Reading a Binder Interface on PasA, One Edit at a Time

A tryptophan sits at the very end of the target chain, and a binder for this site has to decide what to lay against it. The target is the PasA protein from Halopseudomonas formosensis, possibly one domain of it, and the binder is a 63-residue miniprotein. Nothing here is measured in a lab: the structures are computed, and each effect is called from how a structure prediction model scores the interface.

Target sequence: MADELYTRTNQALAFARLALGEWQQAAAATEIGAATRVAYHREHTVFHLYRGLLWLIQEVAEGYRWTLTGTQSVEQLLRAEQIERFPGPELAELAQLMQRSDSWVAGILSAWQQLQAPPARAGAAAGALIVGGAATPSWGLAEADAALASLRAQVERYRQNLQEW
Starting binder sequence: MKKREEIYREFEEAARSGGADEIFDAYRKARREIKKDSGMNKREIARELMKIYFRVKREQAAQ

That tryptophan is the target's W165. Around it lie the loop at P87 and G88, the helix from P89 to L97, and the helix carrying R157, Y158, N161 and E164. The binder meets them with its helices 2 and 3. In the starting design, binder F24 packs against P89, E90, Y158 and N161, while Y53 and F54 cover A92. Each variant below is compared with the template, meaning the best design so far.

1. Binder Y27, on helix 2, rests on the target's P89 and W165. The edit Y27→W puts a larger aromatic ring there. Does Y27→W sacrifice binding strength?
Result: Yes, predicted strength is sacrificed, and the template stays as it is. The model no longer places W27 with confidence, so there are no new contacts to read. The likely reason is size: the bigger ring may not fit between P89 and W165.

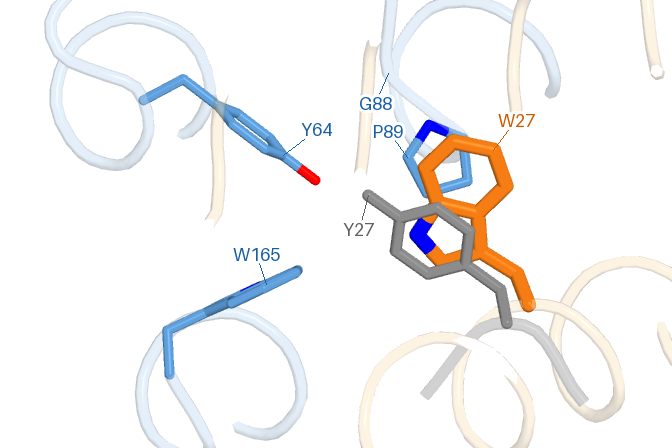
Y27→W in close-up, with the old side chain gray, the new one orange, and target residues Y64, G88, P89 and W165 blue. Each close-up shows one of several predicted models, with close polar atoms joined by dashes; the description keeps to bonds found in a majority of the models.

2. The same tyrosine, still touching P89 and W165, is now exchanged for a smaller, more polar ring. What's the binding verdict on Y27→H?
Result: Favorable: stronger predicted binding, and H27 enters the template. H27 keeps both contacts. Elsewhere, A20 gains packing on Q96 and F54 on P87, while D21 loses its salt bridge with R157. A compact aromatic ring probably suits this spot better than a bulky one.

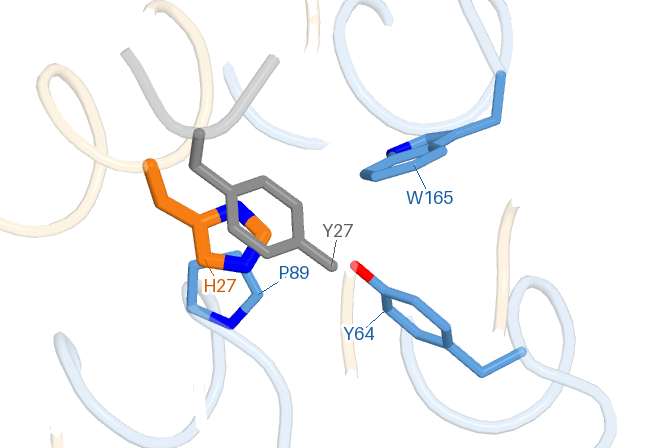
Y27→H in close-up, with target residues Y64, P89 and W165.

3. Binder D21, near the start of helix 2, makes a hydrogen bond to R157 through its backbone, but its negative side chain lies close to the target's negative E93. The edit D21→G removes that side chain. True or false: with D21→G, the binder no longer binds the target as well as the template?
Result: False; it is predicted to bind better, and G21 is carried forward. G21 now only grazes E93 and R157, while the neighboring I23 gains packing on E93. Relief from the repulsion between two negative charges is the likely reason.

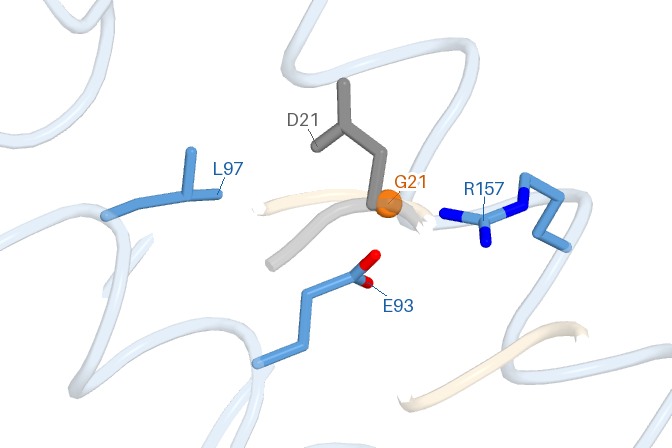
D21→G in close-up, with target residues E93, L97 and R157.

4. Two edits come together here. Binder F24 packs among P89, E90, E93, R157, Y158 and N161, and M50, on helix 3, packs on P87, G88 and P89. Does the pair F24→W and M50→F sacrifice binding strength?
Result: Yes, and the predicted loss is large; the template is unchanged. Neither new side chain is placed with confidence. Tryptophan's extra bulk in a crowded spot could be to blame, but the pair leaves the two edits' effects tangled.

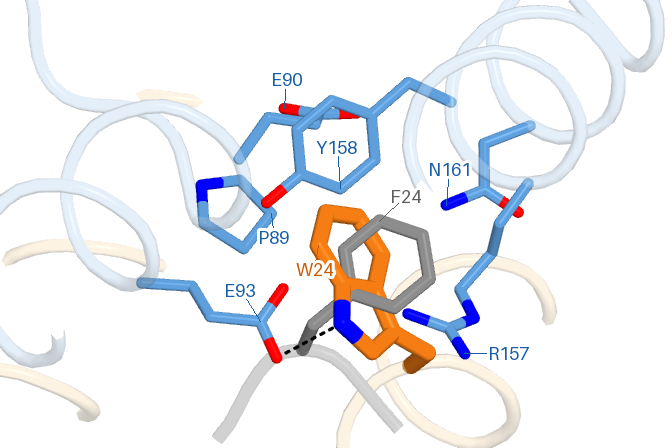
F24→W in close-up, with target residues P89, E90, E93, R157, Y158 and N161.

5. Binder A20, at the edge of the interface, packs on the target's L97. What's the binding verdict on A20→P?
Result: Indifferent: no real change is predicted, and A20 stays. P20 touches Q96, L97 and R100, a wider contact than before. The contacts don't explain why this brings no gain.

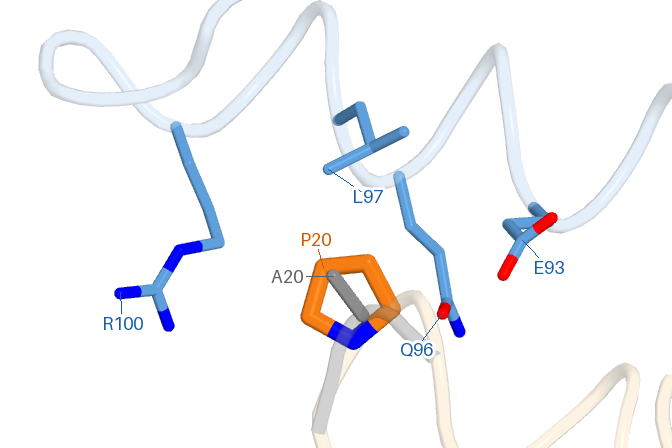
A20→P in close-up, with target residues E93, Q96, L97 and R100.

6. Binder R32, on helix 2, forms a salt bridge with the target's E164. The edit R32→N keeps a polar side chain but drops the charge. True or false: with R32→N, the binder no longer binds the target as well as the template?
Result: False; it is predicted to bind about as well, though the template keeps R32. N32 has no lasting contact with the target. The salt bridge may be partly redundant, since the binder's R31 also pairs with E164.

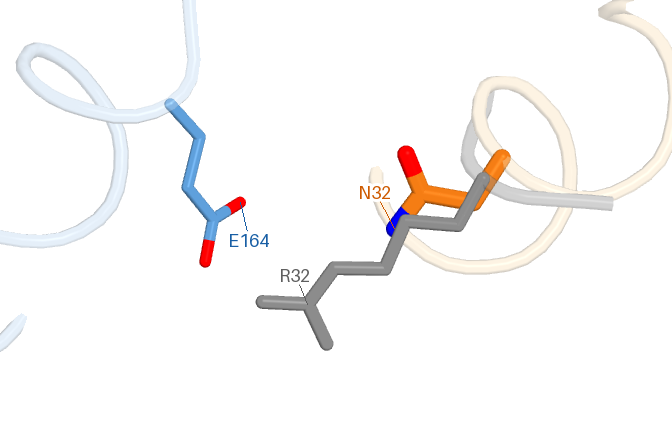
R32→N in close-up, with target residue E164.

7. Binder F24 returns, packed among P89, E90, E93, R157, Y158 and N161. The edit F24→Y keeps the ring and adds a hydroxyl. Does it sacrifice binding strength?
Result: Yes, some predicted strength is sacrificed, and F24 stays. Y24 packs on the same six target residues, but R31 loses its salt bridge with E164. The added polar group gains no hydrogen bond here, which may be part of the cost.

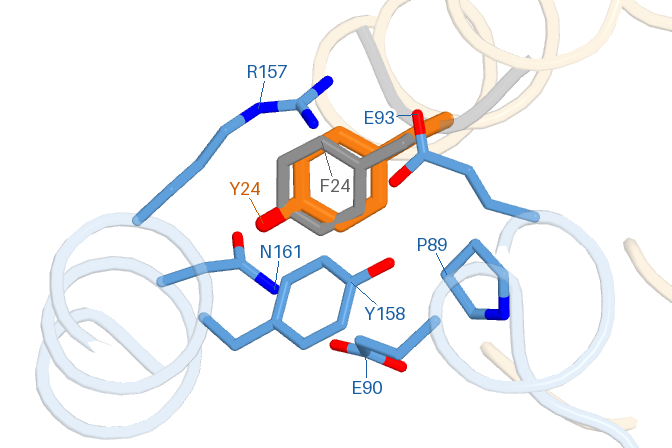
F24→Y in close-up, with target residues P89, E90, E93, R157, Y158 and N161.

8. F24→Y comes again, from the same template, now joined by K42→L. F24 has the contacts just described; K42, on helix 3, lays its charged side chain on the target's W165. What's the binding verdict on the pair?
Result: Favorable: stronger predicted binding, and both edits join the template. Y24 keeps its packing and now hydrogen-bonds to the backbone of R157. L42 packs on E164 and W165. R43 gains a hydrogen bond to the backbone of G63, while I23 loses its packing on E93. Because F24→Y alone scores worse, adding K42→L makes the difference, at least beside Y24; a greasy side chain probably suits W165 better than a charged one.

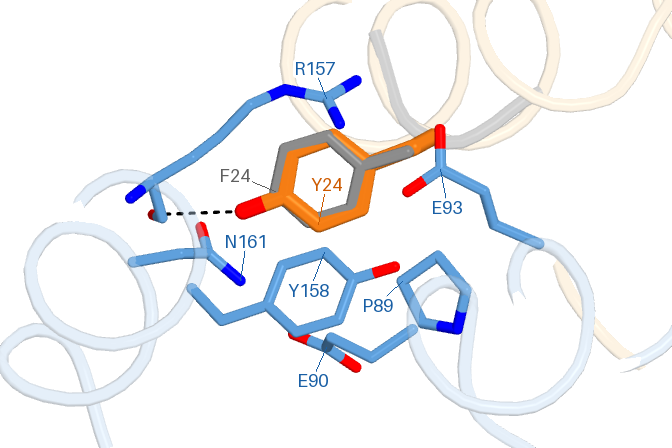
F24→Y in close-up, as it appears alongside K42→L, with target residues P89, E90, E93, R157, Y158 and N161.

9. Binder R31 hydrogen-bonds to N161, pairs with E164 and packs on W165. R43 packs on W165 too and hydrogen-bonds to the backbones of G63 and W165, though it lies near the like-charged R65. True or false: with R31→K and R43→V, the binder no longer binds the target as well as the template?
Result: True, it is predicted to bind less well, and the template holds. K31 keeps only the packing on W165, and V43 makes slight contact with P87 and W165. R28 gains a salt bridge with E164 and G21 a backbone hydrogen bond to R157, but L42 loses E164 and F54 loses P87. Valine's side chain cannot replace R43's hydrogen bonds, which may contribute, though the two edits can't be told apart.

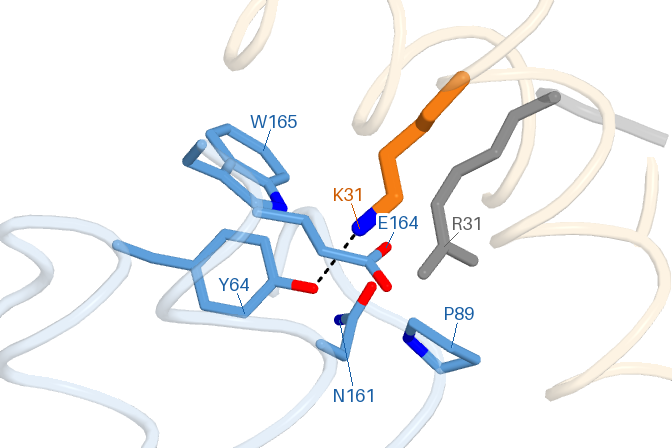
R31→K in close-up, with target residues Y64, P89, N161, E164 and W165.

10. Binder Y24 packs on its six target neighbors and hydrogen-bonds to the backbone of R157; F54, on helix 3, packs on I83, E84 and P87. Does the pair Y24→R and F54→A sacrifice binding strength?
Result: Yes, with a large predicted loss, so Y24 and F54 remain. The whole binder shifts. R24 forms a salt bridge with E93 but sits close to the like-charged R157, and A54 touches only P87. D25 loses its salt bridge with R157, and H27 trades P89 for W165. Charge repulsion and lost hydrophobic surface are both plausible causes, and this variant cannot separate them.

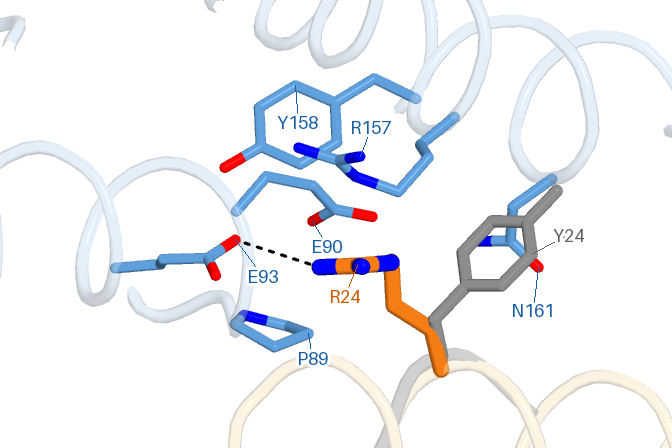
Y24→R in close-up, with the old binder laid onto the new pose and target residues P89, E90, E93, R157, Y158 and N161.

11. Binder R31, with its hydrogen bond to N161, salt bridge with E164 and packing on W165, is cut back to a small side chain. What's the binding verdict on R31→A?
Result: Favorable: stronger predicted binding, and A31 enters the template. A31 itself hardly meets W165. Instead, R28 packs on N161, hydrogen-bonds to it and pairs with E164. Y24 loses N161, L42 loses E164, and R43 loses its bond to G63. Removing one large charged side chain may leave room for R28 to take over its polar partners.

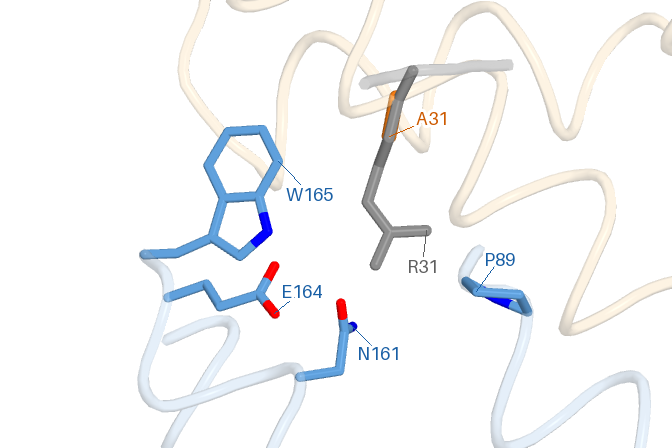
R31→A in close-up, with target residues P89, N161, E164 and W165.

12. Binder K35, on helix 2, hydrogen-bonds to the backbone of E164 and packs on W165. True or false: with K35→R, the binder no longer binds the target as well as the template?
Result: False; it is predicted to bind just as well, and K35 stays. R35 keeps both contacts. Both side chains are long and positively charged, so the swap probably changes little.

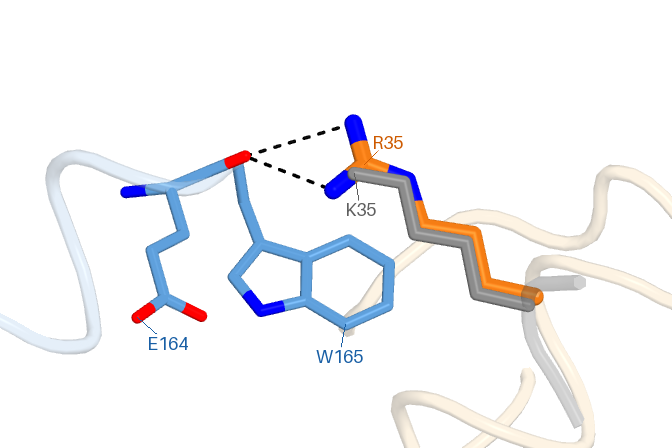
K35→R in close-up, with target residues E164 and W165.

13. Binder Y53, on helix 3, packs on the target's A92 and hydrogen-bonds to Q96. The edit Y53→F removes the hydroxyl and with it that bond. Does it sacrifice binding strength?
Result: No, predicted strength improves, and F53 joins the template. F53 packs on both A92 and Q96, while Y24 loses its hydrogen bond to the backbone of R157. A purely hydrophobic ring probably suits the surface at A92 better than one with a polar group.

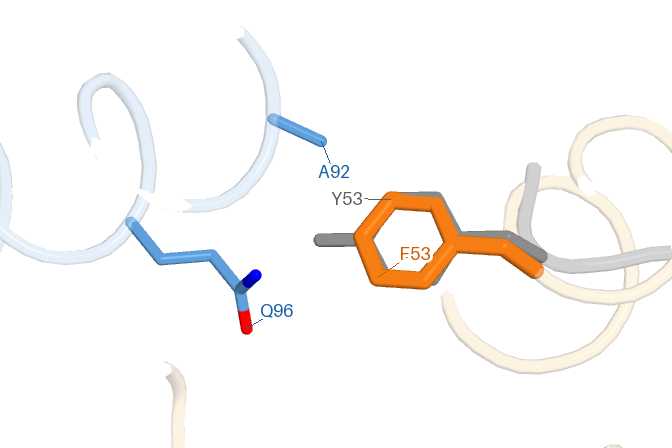
Y53→F in close-up, with target residues A92 and Q96.

14. Binder I45, on helix 3, packs on the target's W165. What's the binding verdict on I45→V, a slightly smaller hydrophobic side chain?
Result: Indifferent: no real change is predicted, and I45 stays. V45 still packs on W165, and the two side chains are probably similar enough to be interchangeable.

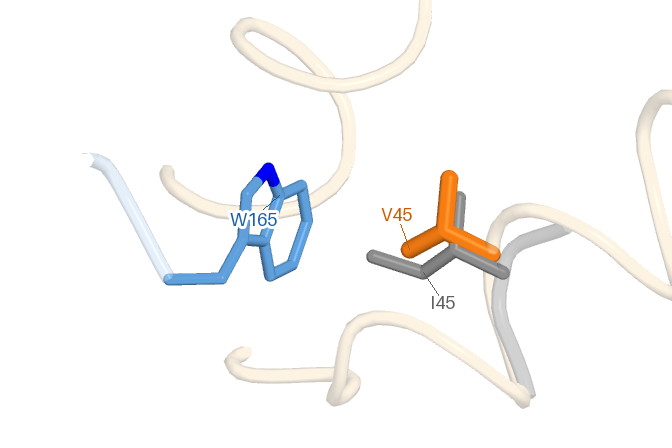
I45→V in close-up, with target residue W165.

15. Binder A20 now packs on Q96 and L97, while K35 still holds the backbone of E164 and packs on W165. True or false: with A20→P and K35→R together, the binder no longer binds the target as well as the template?
Result: False; it is predicted to bind about as well, and the template is unchanged. P20 adds contact with R100, and R35 repeats K35's contacts. This agrees with the neutral result of each edit alone on earlier templates.

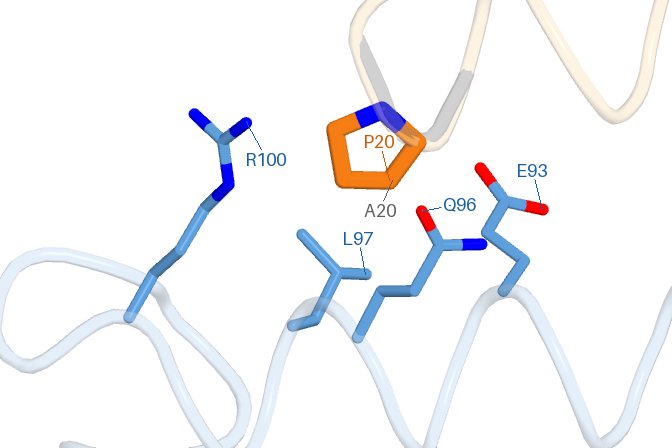
A20→P in close-up, with target residues E93, Q96, L97 and R100.

16. Binder R47, on helix 3, has no lasting contact with the target. Does R47→S sacrifice binding strength?
Result: No, predicted strength is preserved, and R47 stays. S47 only brushes P87. A side chain with so little to do at the interface probably has little to lose.

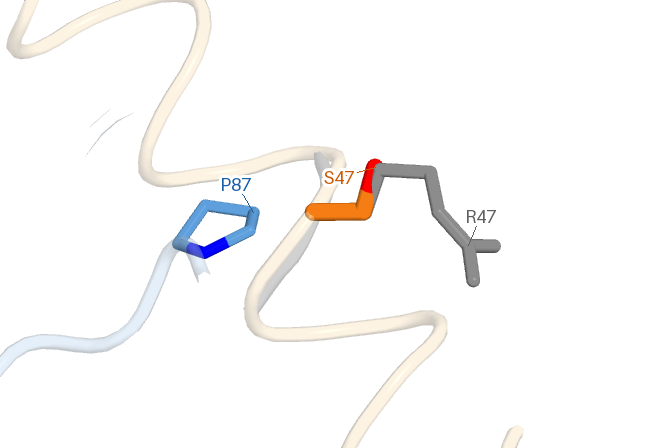
R47→S in close-up, with target residue P87.

The best design is therefore the template after variant 13, which carries D21→G, F24→Y, Y27→H, R31→A, K42→L and Y53→F. It is predicted to bind far better than the starting design, with a confidently modelled interface.

Final binder sequence: MKKREEIYREFEEAARSGGAGEIYDAHRKAAREIKKDSGMNLREIARELMKIFFRVKREQAAQ

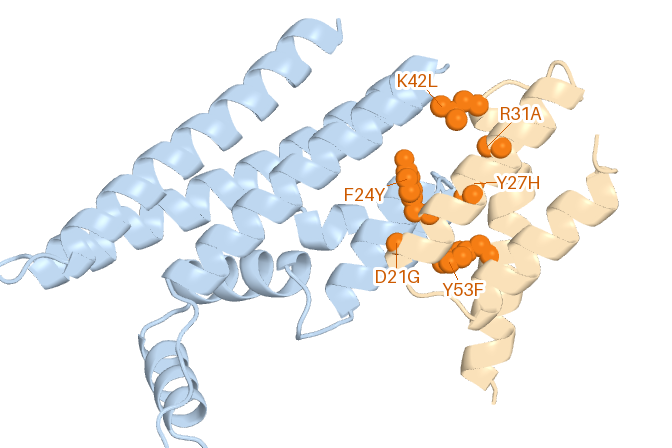
The whole final complex, with the target pale blue, the binder pale orange, and the side chains that differ from the start shown as orange spheres.

What does this target want from a binder? Around W165, the predictions favor hydrophobic contact from helix 3: leucine at binder position 42, tested only beside Y24, and isoleucine or valine at 45. Position 27, between P89 and W165, favors a compact aromatic ring, with histidine ahead of tyrosine and tryptophan behind both. Position 24 calls for an aromatic ring among P89, E90, E93, R157 and Y158. Phenylalanine beats tyrosine when K42 is present, yet tyrosine works well with L42; tryptophan and arginine appear only in pairs that fail badly.

At position 53, over A92 and Q96, phenylalanine is favored over tyrosine. M50 and F54 cover P87 and its surroundings, but they are tested only in losing pairs, so keeping them is cautious advice rather than a settled rule.

Charge needs care. Near E93, the predictions favor glycine over aspartate at position 21. Near N161 and E164, they favor alanine at 31, with R28 supplying the polar contacts, so more arginines are not automatically better. K35 and arginine serve equally at 35, and positions 20, 32 and 47 tolerate the changes tried. The things to avoid are a negative charge facing E93, excess bulk at 27, and the assumption that every added contact adds predicted strength.